Client: The target is a ricin B lectin domain-containing protein from Tenacibaculum: MGMSSSRRYGSPPIQTITMVTTSTESDWKVRHAGSVGAIKWHALGNTYERNMPEINLSSSAGRKKIIIESSKGLNGLYCLGNGLTTLDLTNNPSLVYLSCTDNFLNILDVSKNNRLLQINCKYNSNLTKIHVNQNQLDILNGVTPQPDDWSWIKDPSATYVLKQ

The starting minibinder is: MSEEERERAVEEILERFRELVERYAEGNEAIISLLYGNALEALSPYISVKEGDRLLEEVEASI

In silico complex, binder last:
Amino acid sequence: MGMSSSRRYGSPPIQTITMVTTSTESDWKVRHAGSVGAIKWHALGNTYERNMPEINLSSSAGRKKIIIESSKGLNGLYCLGNGLTTLDLTNNPSLVYLSCTDNFLNILDVSKNNRLLQINCKYNSNLTKIHVNQNQLDILNGVTPQPDDWSWIKDPSATYVLKQ
Amino acid sequence: MSEEERERAVEEILERFRELVERYAEGNEAIISLLYGNALEALSPYISVKEGDRLLEEVEASI
Repeated sequence: MGMSSSRRYGSPPIQTITMVTTSTESDWKVRHAGSVGAIKWHALGNTYERNMPEINLSSSAGRKKIIIESSKGLNGLYCLGNGLTTLDLTNNPSLVYLSCTDNFLNILDVSKNNRLLQINCKYNSNLTKIHVNQNQLDILNGVTPQPDDWSWIKDPSATYVLKQ
Repeated sequence: MSEEERERAVEEILERFRELVERYAEGNEAIISLLYGNALEALSPYISVKEGDRLLEEVEASI
């Protein structure tokens, strides 16, 4: 019921990013979250209408879900060193720049982020699979030319894998 | 890379961040955060993310 089919003519769907973190910091925040539109955050029953709010995570141990909503989508997200175990980007197709360096991700799916030009996911020691779409894989394998400003950086132990 | 070379690289990145913020950001928080994120990325081969945050926050506070 929350995301209804009541969207008006010409109004694109709201984009979302979902994070799961084990951080217990009282001043948790990402280092960049950019959009041409408004950004809203949801965490631990609170709502924040700022691009990069400080979120107090010290009241809850374990895994905490943090949701970003944006009417125009995020074009950039720099979530370095944020204690992330999950980063779900599949509902934010507008993303162009991503850094999720120094987290605890096991998997990263960027197959719905066809505008993604720059990604740095280094220092995720358990990240073994980065799911990509066929267009992305063709660029990564040298079948088609890299776009300008292309930069995809991962740990050597991670592999780009076609999403089924 | 020597410790001296590492320190110089870090210092140059911090100085570049300061210059970009002072010259181009004009107090725009979205631009500042993008420049901050780029600087933190550039620092990552040399220092930890926590140390990078500490240094960049110090520079930002001094502007």

What does the site look like?

Consultant: It spans target strands bearing R31, H32, Y78, S99 and N120, and loops that include M52, L80 and D102. The binder's second helix makes most of the contacts, while its third supplies V49 and a salt bridge from D53 to target R31. All structures and outcomes here are computed, not measured, and may be mistaken.

Client: Take the start as the template, meaning the best design so far. Its E41 hydrogen-bonds to target S99 and N120. Would the E41T variant lose grip?

Consultant: Yes, its predicted grip loosens greatly, and no reliable pose emerges. Threonine is probably too short to reach those polar partners, and it also lacks glutamate's charge.

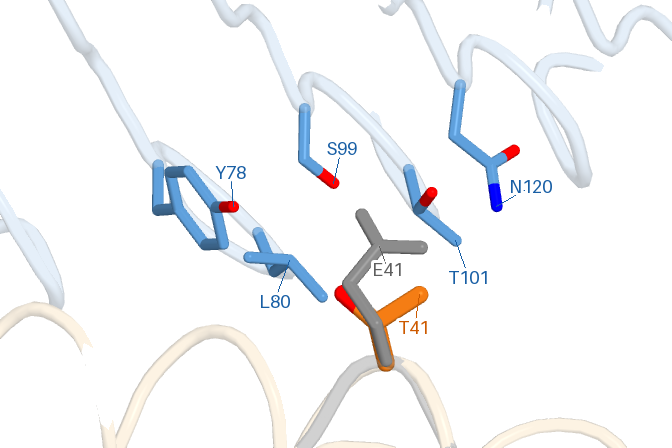
E41T laid onto the template's pose near target S99 and N120, with the old side chain gray, the new one orange and target residues blue. Here and below, any dashes link polar atoms that lie close in one sampled model; the description keeps to bonds found in a majority of the models.

Client: Binder L34 rests against target H32 and Y78, its backbone hydrogen-bonded to that histidine. How should L34E rank?

Consultant: Far below the template in predicted binding, with no dependable placement. Burying a carboxylate against those rings likely costs too much in lost hydration.

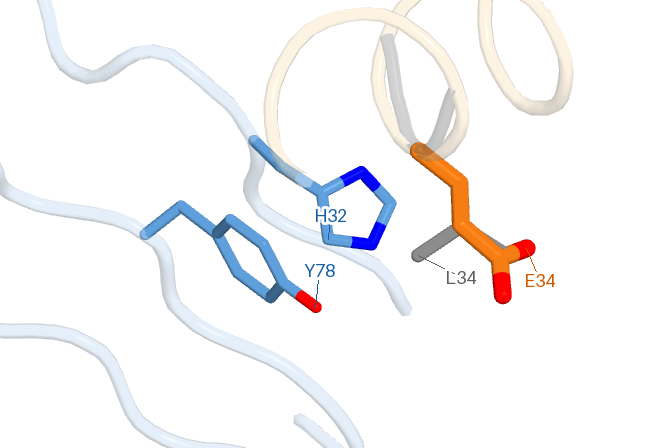
L34E laid onto the template's pose beside target H32 and Y78.

Client: Is L34V, beside the same rings, an improvement or a regression?

Consultant: A large predicted regression, again without a settled pose. Hydrophobicity alone seems insufficient: valine is shorter, branches next to the backbone and suits a helix less well.

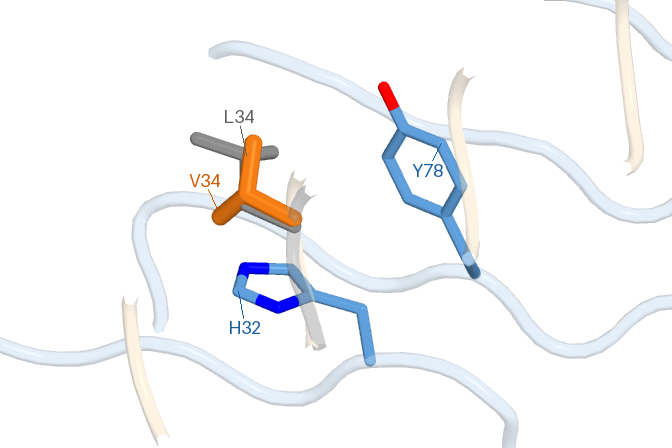
L34V overlaid on the template's pose, with target H32 and Y78.

Client: Binder V49 sits against target L80 and D102. Would binding be better or worse after V49M?

Consultant: Much worse, the prediction says, and the binding position becomes uncertain. The longer methionine may not fit where the third helix meets these loops.

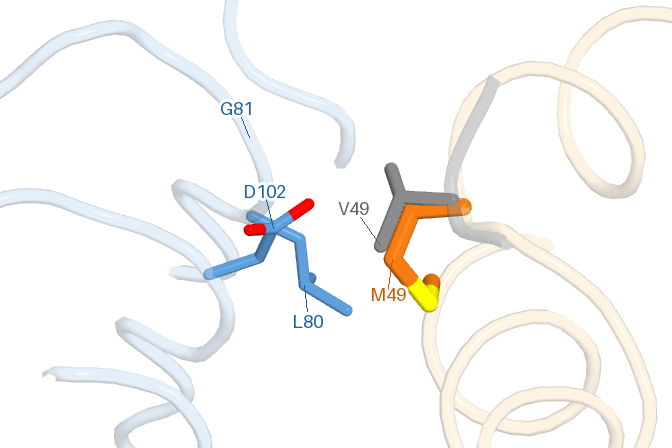
V49M laid onto the template's pose near target L80, G81 and D102.

Client: Binder N38 touches target Y78 and hydrogen-bonds to it. Would N38Q loosen the grip?

Consultant: No, the modelled grip tightens greatly, and this becomes the template. Q38 lies against the tyrosine without the hydrogen bond. The contacts don't explain the gain, though glutamine's extra reach and greater comfort in a helix may contribute.

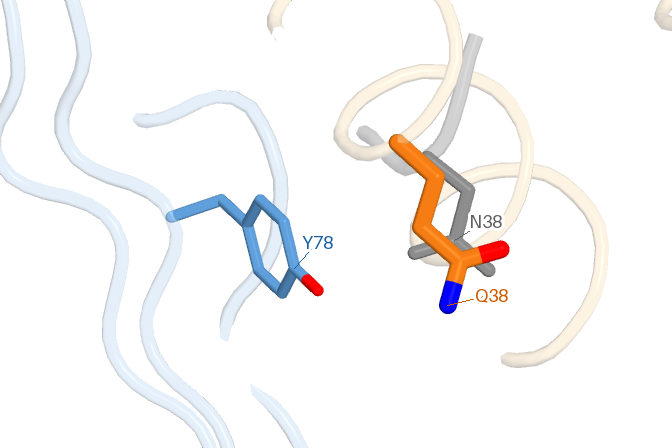
N38Q beside target Y78.

Client: Binder P45 only grazes target Y123. Where does P45D rank?

Consultant: Above the template in predicted binding, so it is carried forward. D45 forms a salt bridge with target K122 and a hydrogen bond with target Y123. These probably drive the gain, though removing proline could also relax the helix.

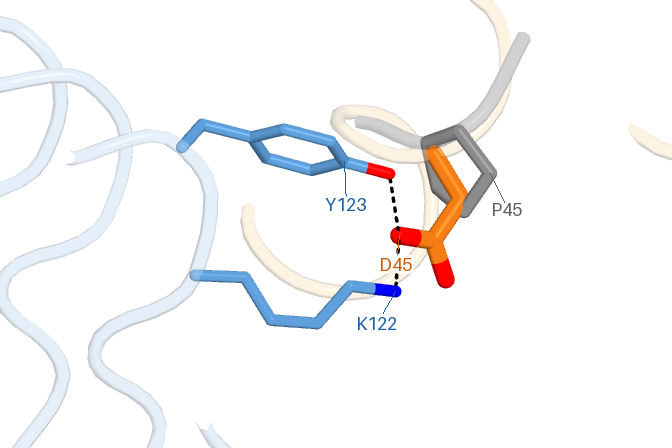
P45D with target K122 and Y123.

Client: Binder Q38 leans on target Y78. Is Q38V a step forward or back?

Consultant: A long step back, as computed. Valine still meets the ring, but packing is lost between binder E41 and target S99, and between binder V49 and target L80, although E41 gains a hydrogen bond to target N120. A short, branched residue may seat the helix differently.

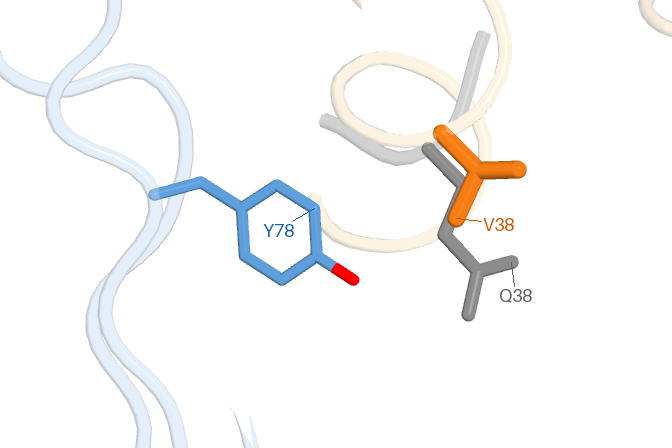
Q38V beside target Y78.

Client: Binder G37 lightly brushes target R31, Y78 and L80. Better or worse after G37A?

Consultant: Neither; predicted binding is similar, so glycine stays. The added methyl meets target R31 and Y78, and binder E41 gains a hydrogen bond to target N120, but binder V49 leaves target L80. The changes may cancel.

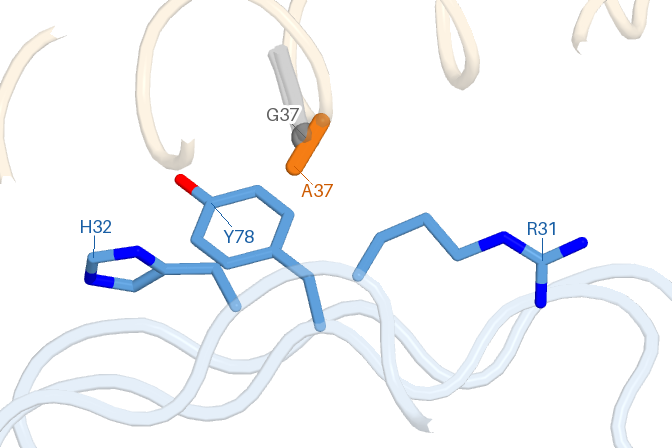
G37A among target R31, H32 and Y78.

Client: Binder S33 hydrogen-bonds to target H32 and nestles against target M52. Would S33V lose grip?

Consultant: Yes, a great deal by prediction, with no trustworthy pose. Valine has no hydroxyl for that bond, and its branching may crowd the spot.

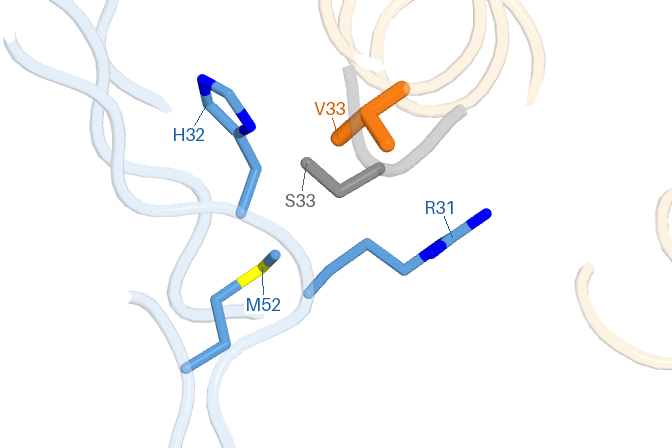
S33V with target R31, H32 and M52.

Client: How does S33Y rank, replacing that same serine at target H32?

Consultant: Far below the template, computationally, and without a clear placement. Tyrosine has a hydroxyl, but its bulky ring probably carries it well past the spot that serine's occupies.

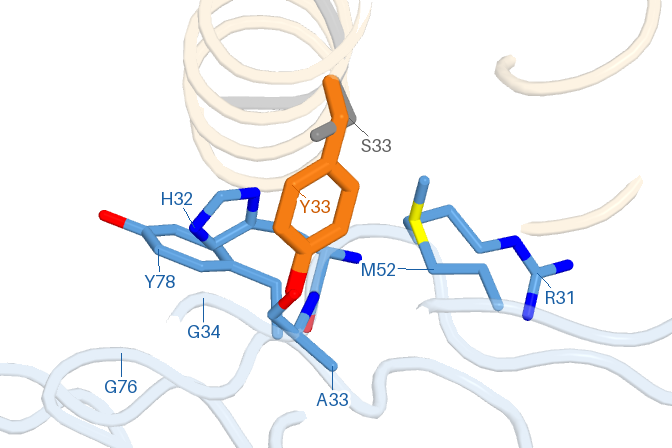
S33Y laid onto the template's pose near target R31, H32, M52 and Y78.

Client: Binder D45 pairs with target K122 and Y123. Is D45M an improvement or a regression?

Consultant: A large regression in modelled binding. Methionine merely skims the tyrosine, losing the salt bridge and hydrogen bond, and a new bond from binder E41 to target N120 doesn't compensate. This suggests that aspartate's polar contacts matter beyond simply replacing proline.

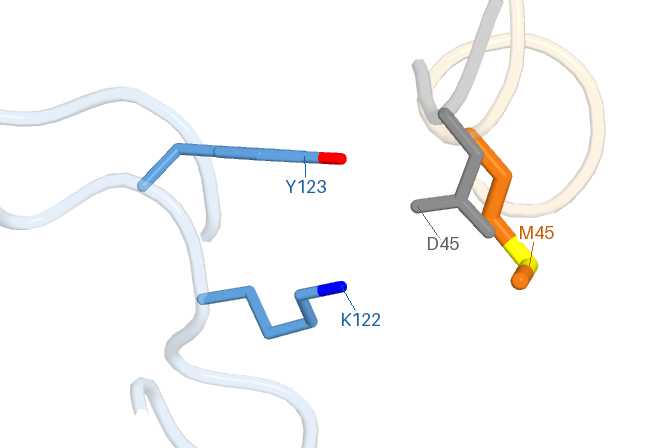
D45M with target K122 and Y123.

Client: Binder S44 is in faint contact with target T101, D102 and Y123. Would S44E bind better or worse?

Consultant: Much worse is the expectation, with no convincing pose. Glutamate may be too large here, and could be repelled by target D102.

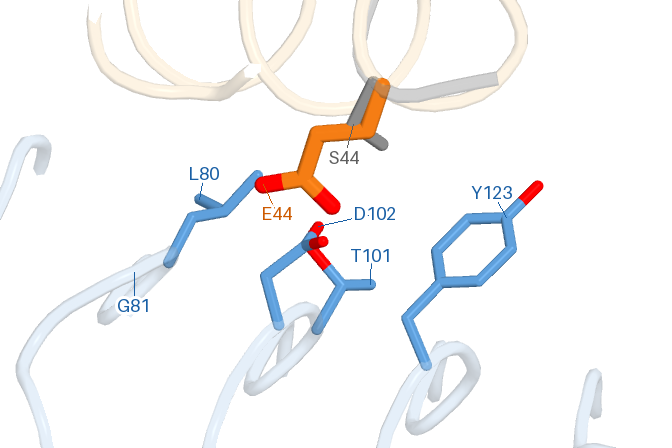
S44E overlaid on the template's pose near target T101, D102 and Y123.

Client: Binder I32 has no lasting contact with the target. Would I32R weaken its hold?

Consultant: No, the predicted hold strengthens, and the swap joins the template. R32 only brushes target M52, too little to explain the gain. Arginine may simply suit an exposed edge better than isoleucine does.

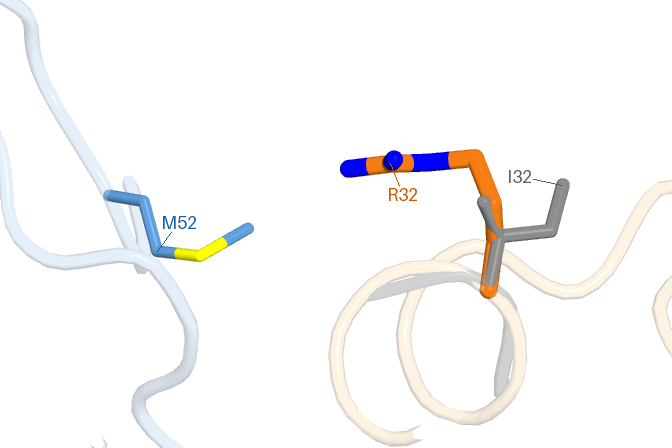
I32R near target M52.

Client: Binder Y36 lies against target R31. How should Y36F rank?

Consultant: Below the template in computed binding. Phenylalanine keeps that contact, so the cause is unclear. Tyrosine's hydroxyl may make the ring a better partner for the positively charged arginine.

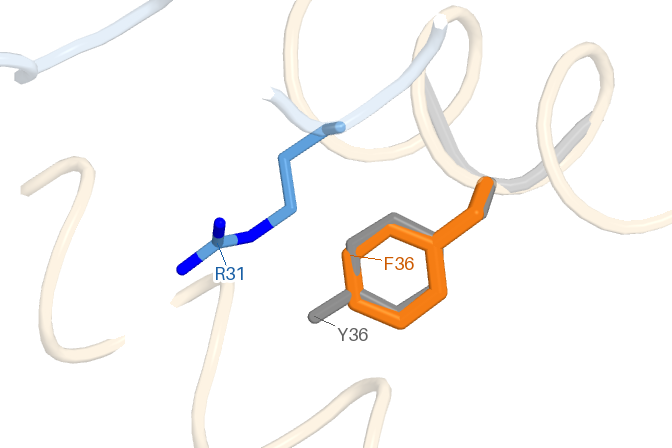
Y36F beside target R31.

Client: Binder V49 now fits against target L80, G81 and D102. Is V49R a gain or a setback?

Consultant: A large predicted setback, leaving the pose unresolved. Arginine could in principle pair with target D102, but, as with methionine, there seems to be too little room for a long side chain.

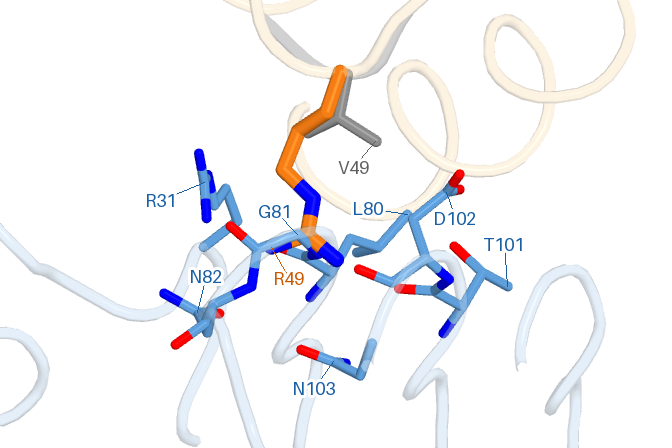
V49R laid onto the template's pose near target R31, L80, G81 and D102.

Client: Binder L40 touches target R31 and L80. Better or worse after L40S?

Consultant: Neither; expected binding is similar, and leucine stays. Serine keeps only the arginine contact. Binder S33 trades packing on target H32 for a backbone hydrogen bond, while binder E41 and V49 pick up target Y78 and R31, respectively. Those adjustments may offset the lost bulk.

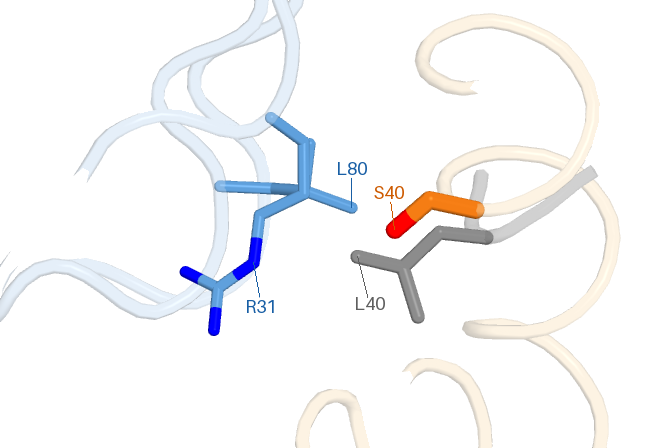
L40S with target R31 and L80.

Client: Binder L34 still lies against target H32 and Y78. Would L34Q lose grip?

Consultant: No, the modelled grip stays about the same, and the template is unchanged. Glutamine preserves the ring contacts and backbone bond, though binder V49 loses target L80. Being neutral and unbranched near the backbone may set it apart from glutamate and valine, although those swaps belong to an earlier template.

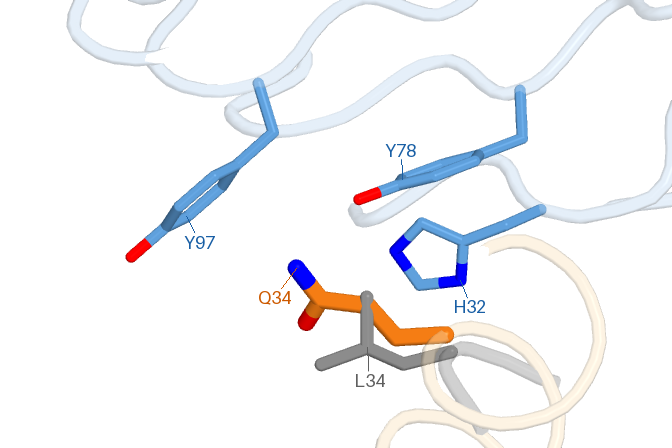
L34Q among target H32, Y78 and Y97.

Client: Binder S33 touches target H32 and M52, hydrogen-bonding to the former. Where does S33H rank?

Consultant: Far below the template in predicted binding. The new side chain meets target M52 but loses target H32, and so does the backbone bond from binder L34. The ring probably pushes this turn of helix away.

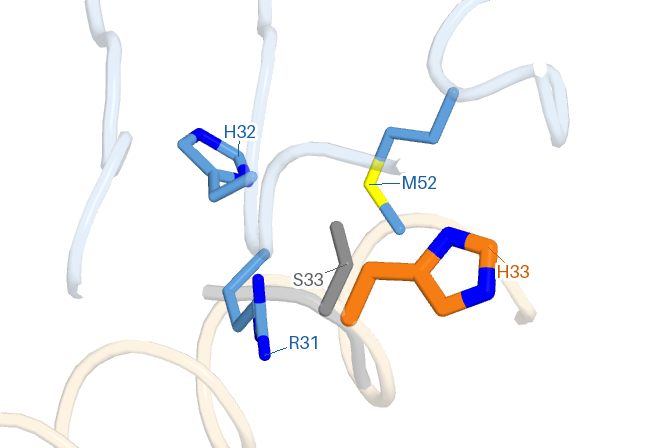
S33H with target R31, H32 and M52.

Client: Would binding be better or worse with S33K, at that same contact with target H32 and M52?

Consultant: Much worse, as modelled. Lysine retains the methionine contact, and binder E41 gains target Y78, but binder positions 33 and 34 lose their hydrogen bonds to target H32. Even a flexible side chain seems unable to stand in for the small serine.

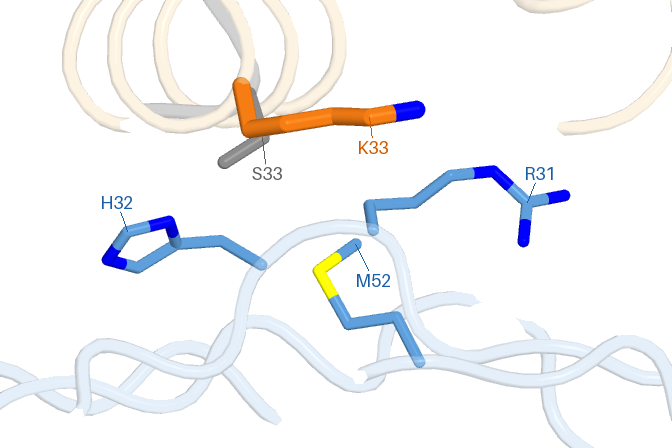
S33K with target R31, H32 and M52.

Client: Which design comes out best overall?

Consultant: The I32R/N38Q/P45D variant, predicted to bind far better than the start, with a confidently modelled interface: MSEEERERAVEEILERFRELVERYAEGNEAIRSLLYGQALEALSDYISVKEGDRLLEEVEASI

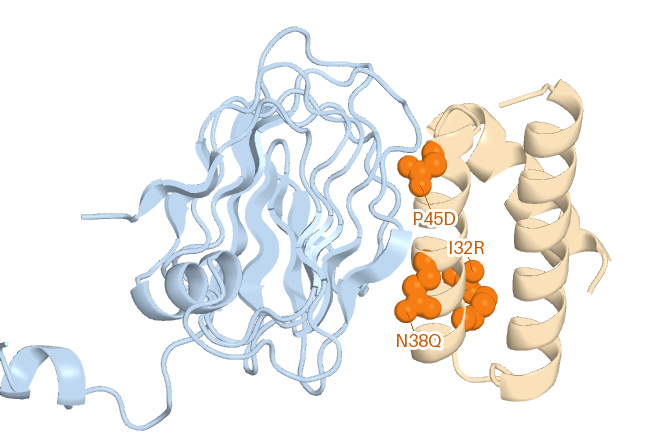
The final complex, with the target pale blue, the binder pale orange and the I32R/N38Q/P45D side chains as orange spheres.

Client: So what does this target want from a binder?

Consultant: The predictions favor a closely seated second helix, with a small serine at binder position 33 and the backbone of 34 hydrogen-bonding to target H32. Against target Y78, they favor leucine or glutamine at 34, and glutamine over asparagine or valine at 38. Further along, they favor glutamate at 41 reaching target S99 and N120, and aspartate at 45 pairing with target K122 and Y123.

Around that core, they prefer arginine to isoleucine at binder position 32, tyrosine to phenylalanine at 36, and compact valine at 49. Binder D53 keeps its salt bridge to target R31, though no variant tests it. Binder position 37 tolerates alanine, and 40 tolerates serine. The swaps they most disfavor put larger residues at 33, long ones at 49, glutamate at 34 or 44, or valine at 34 or 38, or remove the carboxylate at 41 or 45.